Mutations in a minibinder for a Trichomonas vaginalis TPR protein

The target was a TPR domain-containing protein from Trichomonas vaginalis.

Target sequence: MLLSDNIELCEKAIQIGFSSSFTSLSSSLQYVLIRLLCKANRLIDALQCIKMLLHKRPQYAEVWFTLGLIYTFGAQYDEALHAFQKSILFKPNLIEAWANIGTIFELKPEKGDAMQLYKKAMDVTKAQVYFRQKLELLESSIESKPVFVELNDTDYFITPGKEQEIEYLKKVPVIPQNLLTLI

Starting minibinder sequence: MIEEFFEELMRRKRQYRAGEISKEEYAQFLDDLGDEVKDAEFDPEDSDKVEPLRRKILFYKILAIFS

Co-folded model of the target and the binder:
């Protein structure tokens, strides 16, 4: 039931976005479409929409966060760090962005840097419990594998779409790799 | 070549921590250094050091901006 509802909502959002120009949609609807595309594992289409939205609204912290998550799927951690840094620049209290930055430093075994980051995150976000628990784990002998977190502002679950149905999406410019690193 | 970037990064970090340059000067330096690393051509034997360098630059930028 929830899966089929999410698929139908995804299909409707895609139809709305591409039956009218994506750029003519409100920024909030553009963001919802981006999140739906990510949940459907249509990451190239999501990147294209992210490029267009960030060109129009470069201070949209949640879109930068979503871009960072996309990069983590391919283990492109340097690009992910840049995107998450933009996210906290524009929304410093976005706990999930700080958490994911810390996770990257844990995975690149820069434990000291991760600990400094979590201390800064506590100071900036006032999210004492979450980041204190991360610090306690890092100070312990207990090995744990950190995981990336998603924003809890949408809850769309989407199955992969049919590739041929995205032919319209191929007409919209794909974000060049070098453009994604400029901002 | 890449060692020169690490040395400059550490030198500016020490200057900032000593109060010899402002937060704004330091943040601008980190932006400029990041751009230089992005545009630089590194020898293949240094390729494994480029990502750690970029991460460290960004790490110090985050700390400086939110200091």
């Amino acid at each position: 039931m929830l899966l089929s509802d999410n698929i139908e909502l995804c299909e409707k959002a895609i139809q709305i976005g591409f039956s009218s120009s994506f750029t003519s949609l409100s920024s909030s609807l553009q963001y919802v479409l981006i999140r739906l595309l990510c949940k459907a594992n249509r990451l190239i289409d999501a990147l294209q929409c992210i490029k267009m939205l960030l060109h129009k609204r470069p201070q949209y912290a949640e879109v930068w966060f979503t871009l960072g998550l996309i990069y983590t799927f391919g283990a492109q951690y340097d690009e992910a760090l840049h995107a998450f840094q933009k996210s906290i620049l524009f929304k410093p209290n976005l706990i999930e962005a700080w958490a994911n930055i810390g996770t990257i430093f844990e995975l690149k075994p820069e434990k000291g840097d991760a600990m400094q980051l979590y201390k800064k995150a506590m100071d900036v976000t006032k999210a004492q419990v979450y980041f204190r628990q991360k610090l306690e784990l890092l100070e312990s002998s207990i090995e744990s594998k950190p995981v990336f977190v998603e924003l809890n502002d949408t809850d769309y679950f989407i199955t992969p779409g049919k590739e041929q149905e995205i032919e319209y999406l191929k007409k919209v410019p794909v974000i060049p790799q070098n453009l994604l690193t400029l901002i | 070549m890449i060692e020169e970037f690490f040395e400059e990064l550490m030198r500016r970090k020490r200057q900032y921590r000593a109060g010899e340059i402002s937060k704004e000067e330091y943040a601008q330096f980190l932006d400029d250094l990041g751009d230089e690393v992005k545009d630089a051509e590194f020898d293949p034997e240094d390729s494994d050091k480029v990502e750690p360098l970029r991460r460290k630059i960004l790490f110090y930028k985050i700390l400086a901006i939110f200091s």

All structures and outcomes described here were computed, and none has been confirmed by experiment.

The first trial made the mutation F66V in the binder's third helix. Predicted association with the target was on par with that of the parent, the best design so far and here the starting sequence. The parent had no reliable placement on the target, while the smaller, branched valine only grazed target P92. So marginal a contact apparently added little, and the mutation was not kept.

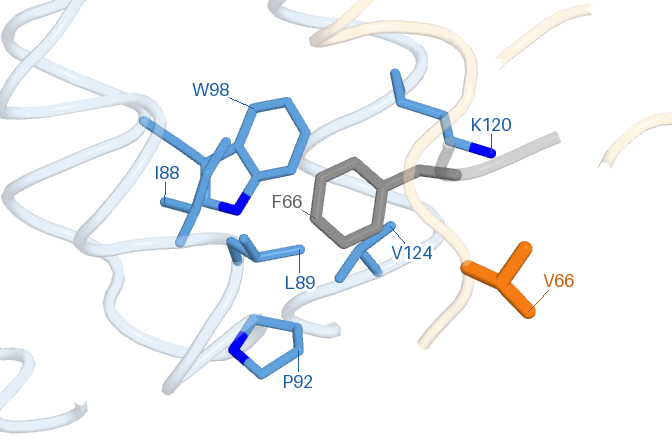
F66V is shown with target I88, P92 and W98, with the old side chain in gray, the new one in orange and target residues in blue. In every panel, a dashed line is a polar contact in that particular model; the text follows the consensus of the predictions, so the two can differ.

Where F59Y was made, also in the third helix, the binder's predicted affinity slipped. Tyrosine adds a hydroxyl to the ring, which is costly to bury without a hydrogen-bond partner. Neither design was placed with confidence, however, so no contact accounted for the decline.

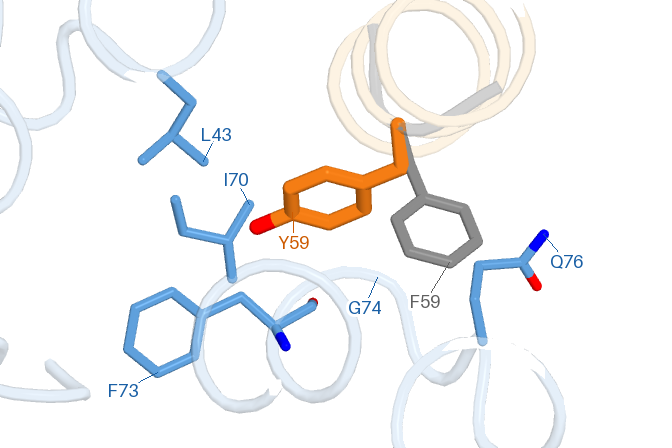
F59Y is shown with target I70, F73 and Q76, the old binder laid onto the new pose.

Applied to the unchanged parent, L63V disfavored binding in the model. Valine is shorter than leucine and less suited to a helix. Either property could have mattered, but the binder's position remained too uncertain to tell.

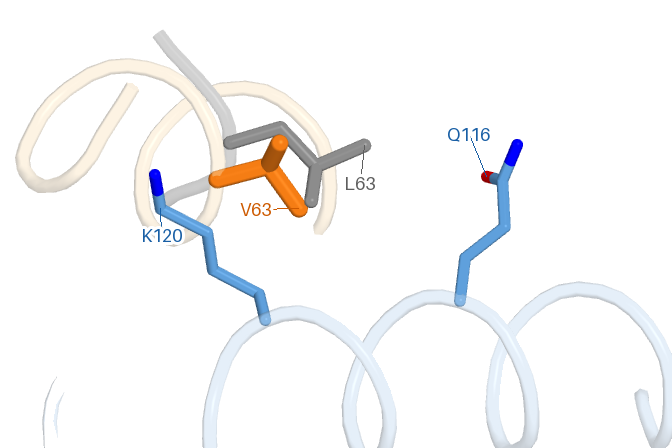
L63V is shown with target Q116 and K120.

Introducing K61Q lowered predicted binding to the target. The mutation replaced a long, positively charged side chain on the third helix with a shorter, neutral amide. Hydrogen bonding remained chemically possible, but neither residue could be assigned a partner on the target.

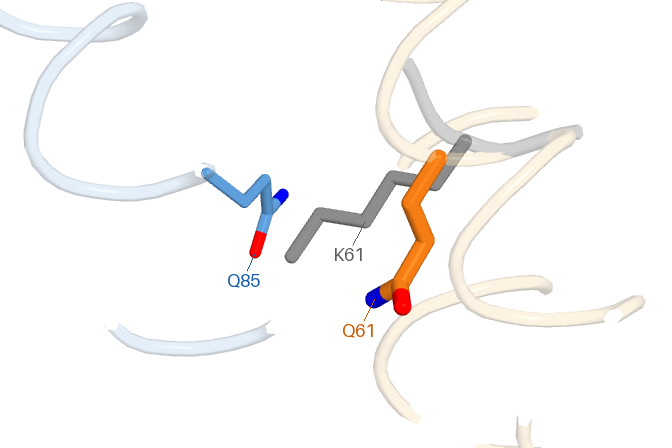
K61Q is shown with target Q85.

In the F66L variant, the modelled interaction with the target was weakened, and no dependable complex emerged. Leucine kept the position hydrophobic while removing the aromatic ring. Since the still smaller valine had been tolerated here, loss of bulk alone did not explain the result.

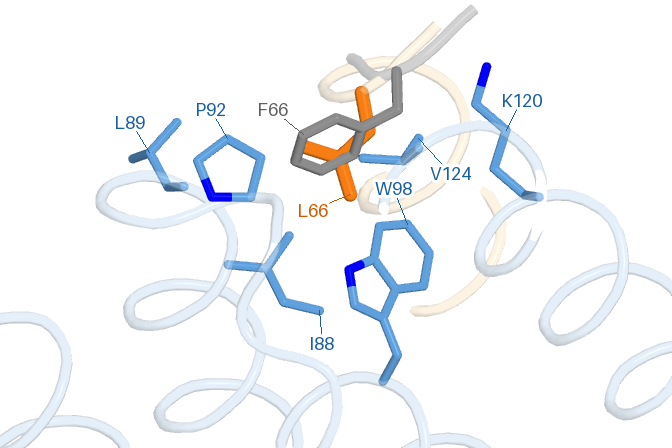
F66L is shown with target I88, P92, W98 and V124.

For the binder carrying L58E, predicted association was disfavored relative to the parent. A carboxylate in place of a hydrocarbon side chain may have removed a useful nonpolar surface from the third helix. With the docking unresolved before and after, this was an inference from chemistry alone.

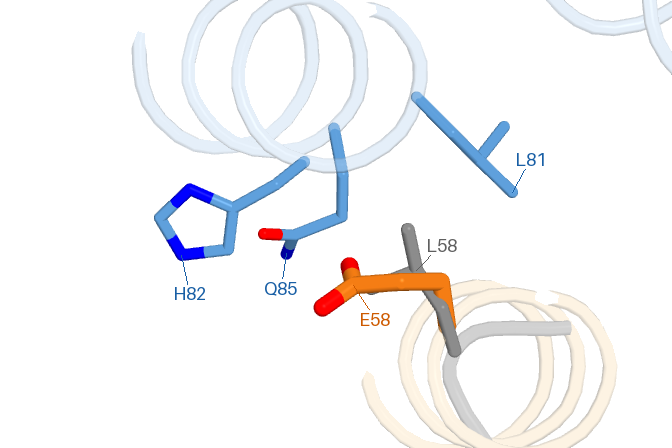
L58E is shown with target L81, H82 and Q85.

Where S67G was made, in the loop position that ends the binder, computed affinity fell. Glycine removes the serine side chain and gives the backbone more freedom. No trustworthy contacts were available to connect either change to the loss.

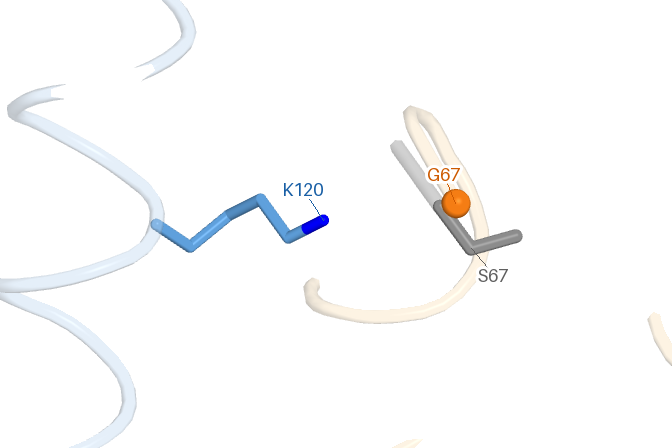
S67G is shown with target K120.

Applied at the same position, S67R was predicted to disfavor binding. Arginine offered a long reach and a positive charge, yet the binder still found no settled site. Enlarging the terminal side chain had helped no more than removing it.

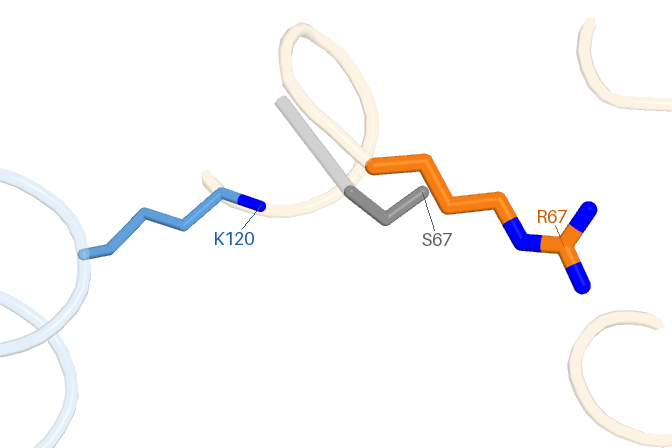
S67R is shown with target K120.

Introducing R54K into the third helix reduced modelled binding. Lysine preserves the positive charge but lacks arginine's flat guanidinium group, which can donate several hydrogen bonds at once. Charge alone therefore seemed insufficient here, although no well-defined interface supported that reading.

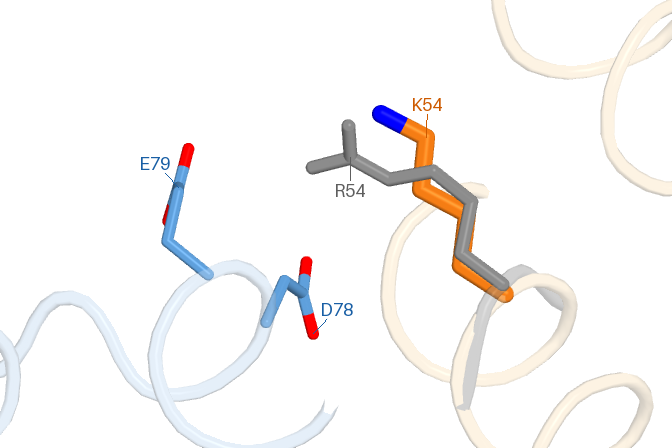
R54K is shown with target D78 and E79.

In the R54E variant, the predicted interaction was weakened. This mutation reversed the charge, and the binder's placement stayed ambiguous. Together with the lysine result, it suggested that something particular to arginine, perhaps its reach or hydrogen-bonding geometry, suited position 54.

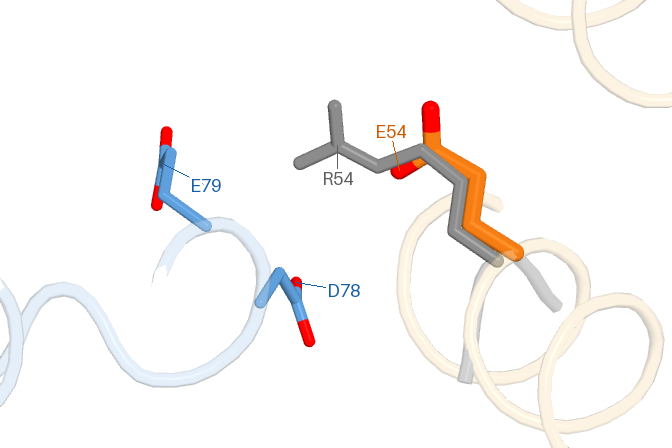
R54E is shown with target D78 and E79.

For the binder carrying L58D, computed association was less favorable than for the parent. Aspartate holds its charge close to the backbone and supports a helix poorly. No credible pose was found, but the decline with both acidic residues was consistent with a preference for a nonpolar side chain at position 58.

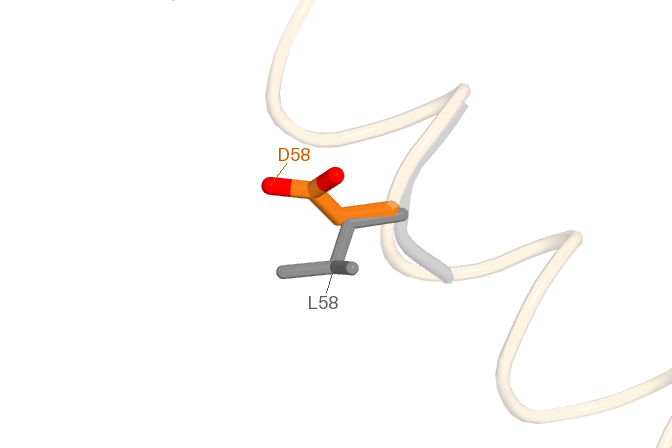
L58D is shown with the old binder laid onto the new pose and no target residue close enough to be drawn.

Where I62L was made in the third helix, predicted affinity dropped. The two residues are isomers, differing in where the side chain branches, so shape was a likelier cause than hydrophobicity. The uncertain structures could not show what fit, if any, had been lost.

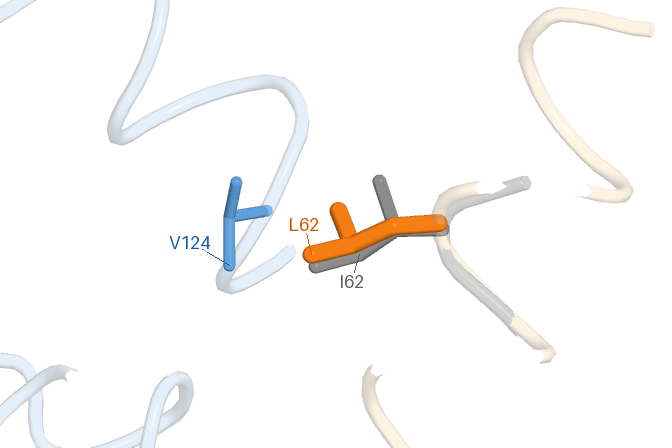
I62L is shown with target V124, the old binder laid onto the new pose.

Applied to the parent, S67E worked against binding in the model and left the complex poorly defined. A negative charge at the end of the chain thus joined a positive charge and a missing side chain in faring worse than serine. No contact explained the preference.

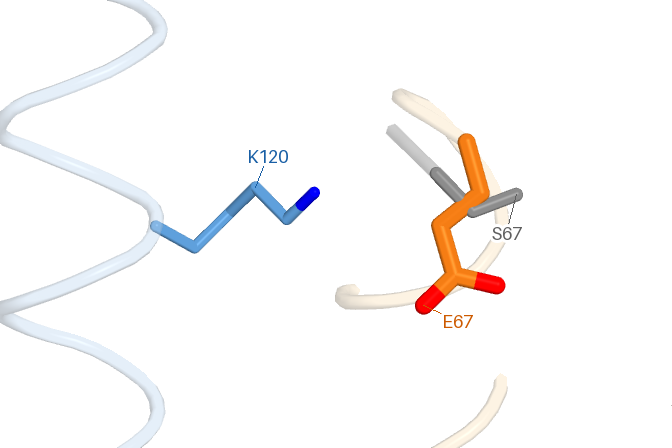
S67E is shown with target K120.

Introducing K61P lowered computed binding, again without a convincing pose. Proline lacks the backbone hydrogen-bond donor that a helix needs and may have distorted the third helix. Glutamine had also been unfavorable here, so the loss of lysine itself could have contributed to both results.

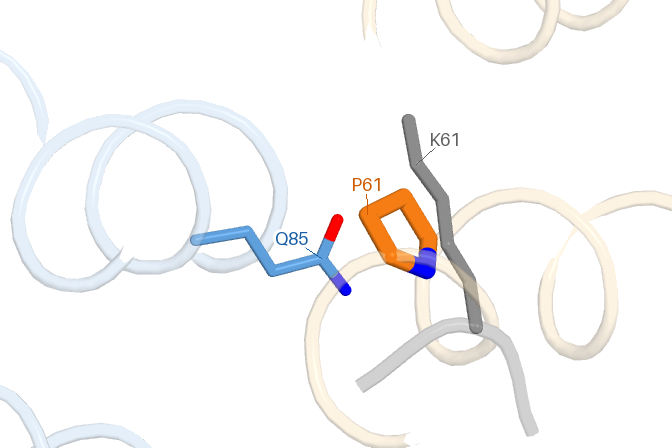
K61P is shown with target Q85.

In the K56F variant, the interaction with the target was predicted to be weaker. An aromatic ring replaced a flexible positive side chain on the third helix, but the added hydrophobic surface did not fix the binder at any site. The structures gave no specific cause, and the starting sequence remained the parent.

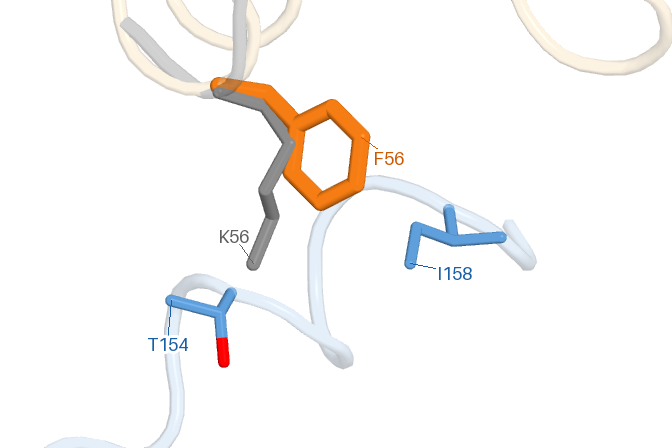
K56F is shown with target T154 and I158, the old binder laid onto the new pose.

For the binder carrying R55I, predicted association was strongly favored over the parent. With arginine at this third-helix position, the binder had had no reliable placement. With isoleucine it took up a defined one, in which I55 lay against target Y77, D78, L81 and F105. Apart from D78, these are aromatic or aliphatic residues. A compact hydrocarbon side chain can shield such a patch from water, whereas arginine would have to fit a long chain and a strongly hydrated charge against it. That better match plausibly anchored the helix. R55I was carried forward, and this variant became the parent.

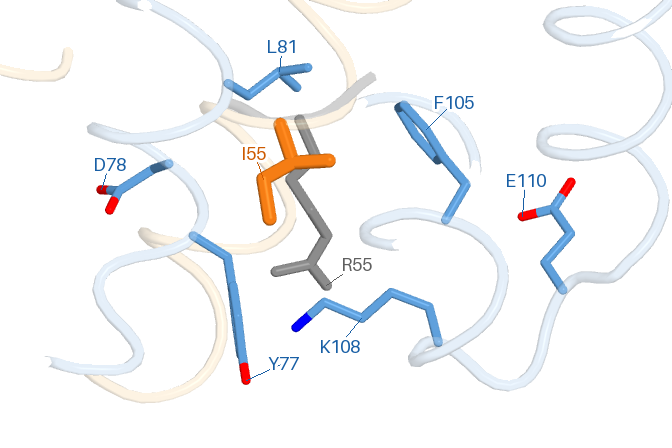
R55I is shown with target Y77, D78, L81 and F105.

Where L63E was made in the new parent, predicted affinity fell steeply. Binder L63 had rested against target K120, and with glutamate in its place the defined pose was lost. An acid near a lysine might seem a natural pairing, but much of a lysine side chain is hydrocarbon. Leucine had probably been covering that nonpolar stretch, a role for which a carboxylate is poorly suited. The mutation was discarded.

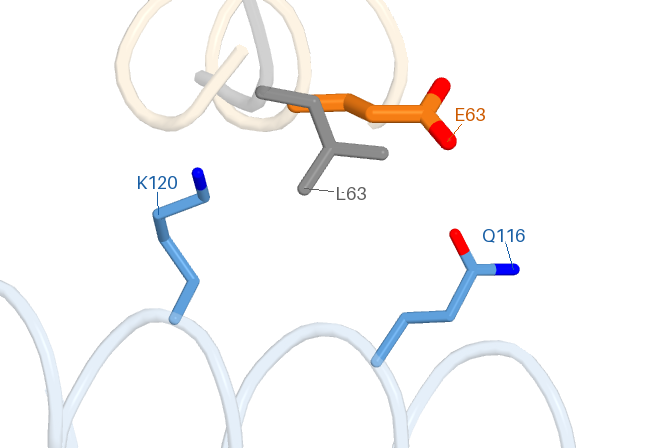
L63E is shown with target Q116 and K120, the variant laid onto the earlier design's pose.

Applied to the R55I parent, L63M favored binding in the model. Where leucine had packed only against target K120, methionine kept that contact and also reached target Q116 and L117. Its unbranched, flexible, nonpolar chain presumably spread farther along the target helix. This reading also fitted the declines with charged glutamate and, in the starting sequence, the shorter valine. Elsewhere, a salt bridge between binder E51 and target K108 was lost, but the design improved nonetheless, and L63M was kept.

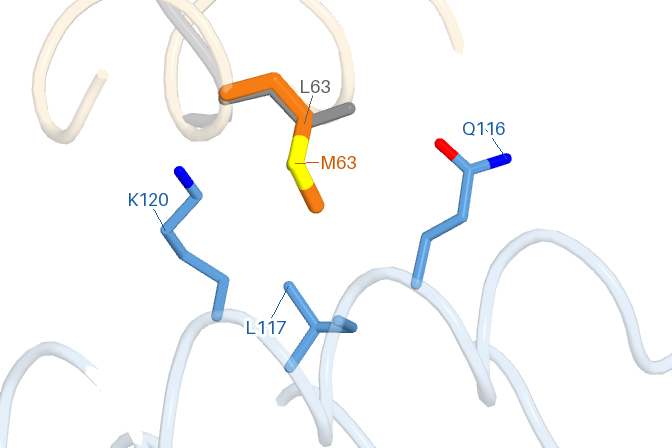
L63M is shown with target Q116, L117 and K120.

The best design overall carried R55I and L63M. It was predicted to bind far better than the starting design, with a confidently modelled interface.

Final minibinder sequence: MIEEFFEELMRRKRQYRAGEISKEEYAQFLDDLGDEVKDAEFDPEDSDKVEPLRIKILFYKIMAIFS

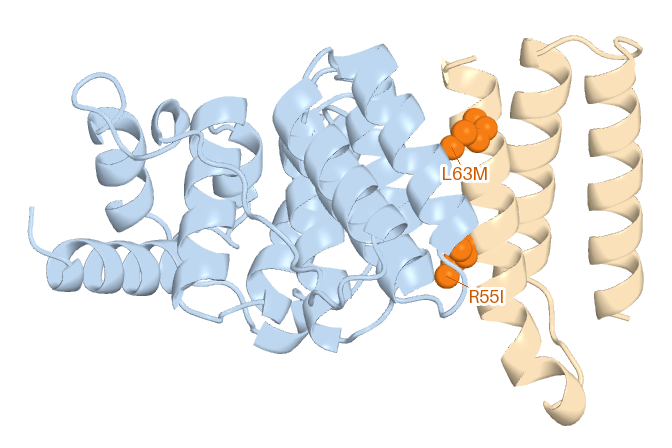
The whole final complex is shown with the target in pale blue, the binder in pale orange and the side chains changed by R55I and L63M as orange spheres.

For this target, the predictions favored a hydrophobic stripe along the binder's third helix. Position 55 called for a compact nonpolar residue, and isoleucine there ended up against target D78, L81 and F105. Position 63 was best served by a long, flexible nonpolar residue, with methionine covering target Q116, L117 and K120. Between them, binder L58 met target L81 and H82, binder F59 met target F105, D113 and Q116, and the branched binder I62 fitted against target Q85, I88, W98 and I101. The aromatic binder F66 completed the stripe against target I88, P92, W98, K120 and V124, and also shared a backbone hydrogen bond with K120.

Around this stripe, the predicted complex favored basic binder residues. R54 formed salt bridges with target D78 and E79, K38 on the second helix paired with target E79, and K56 paired with target D113. Binder K61 lay against target Q85 and hydrogen-bonded to it. The charge match was imperfect, since binder E51 sat near target D78 and binder K56 near target K108, each beside a like charge.

The predictions argued most strongly against arginine at binder position 55 and glutamate at 63. They also disfavored acids at 58, proline in the third helix, and the tested replacements of R54, K56, F59, K61, I62 and S67, while at 66 leucine was unfavorable and valine brought no gain. These further comparisons were made before the binder had a defined pose and are therefore less certain guides. On the whole, the predictions favored nonpolar side chains at the center of the contact, even against a target lysine, with complementary charges along its edges.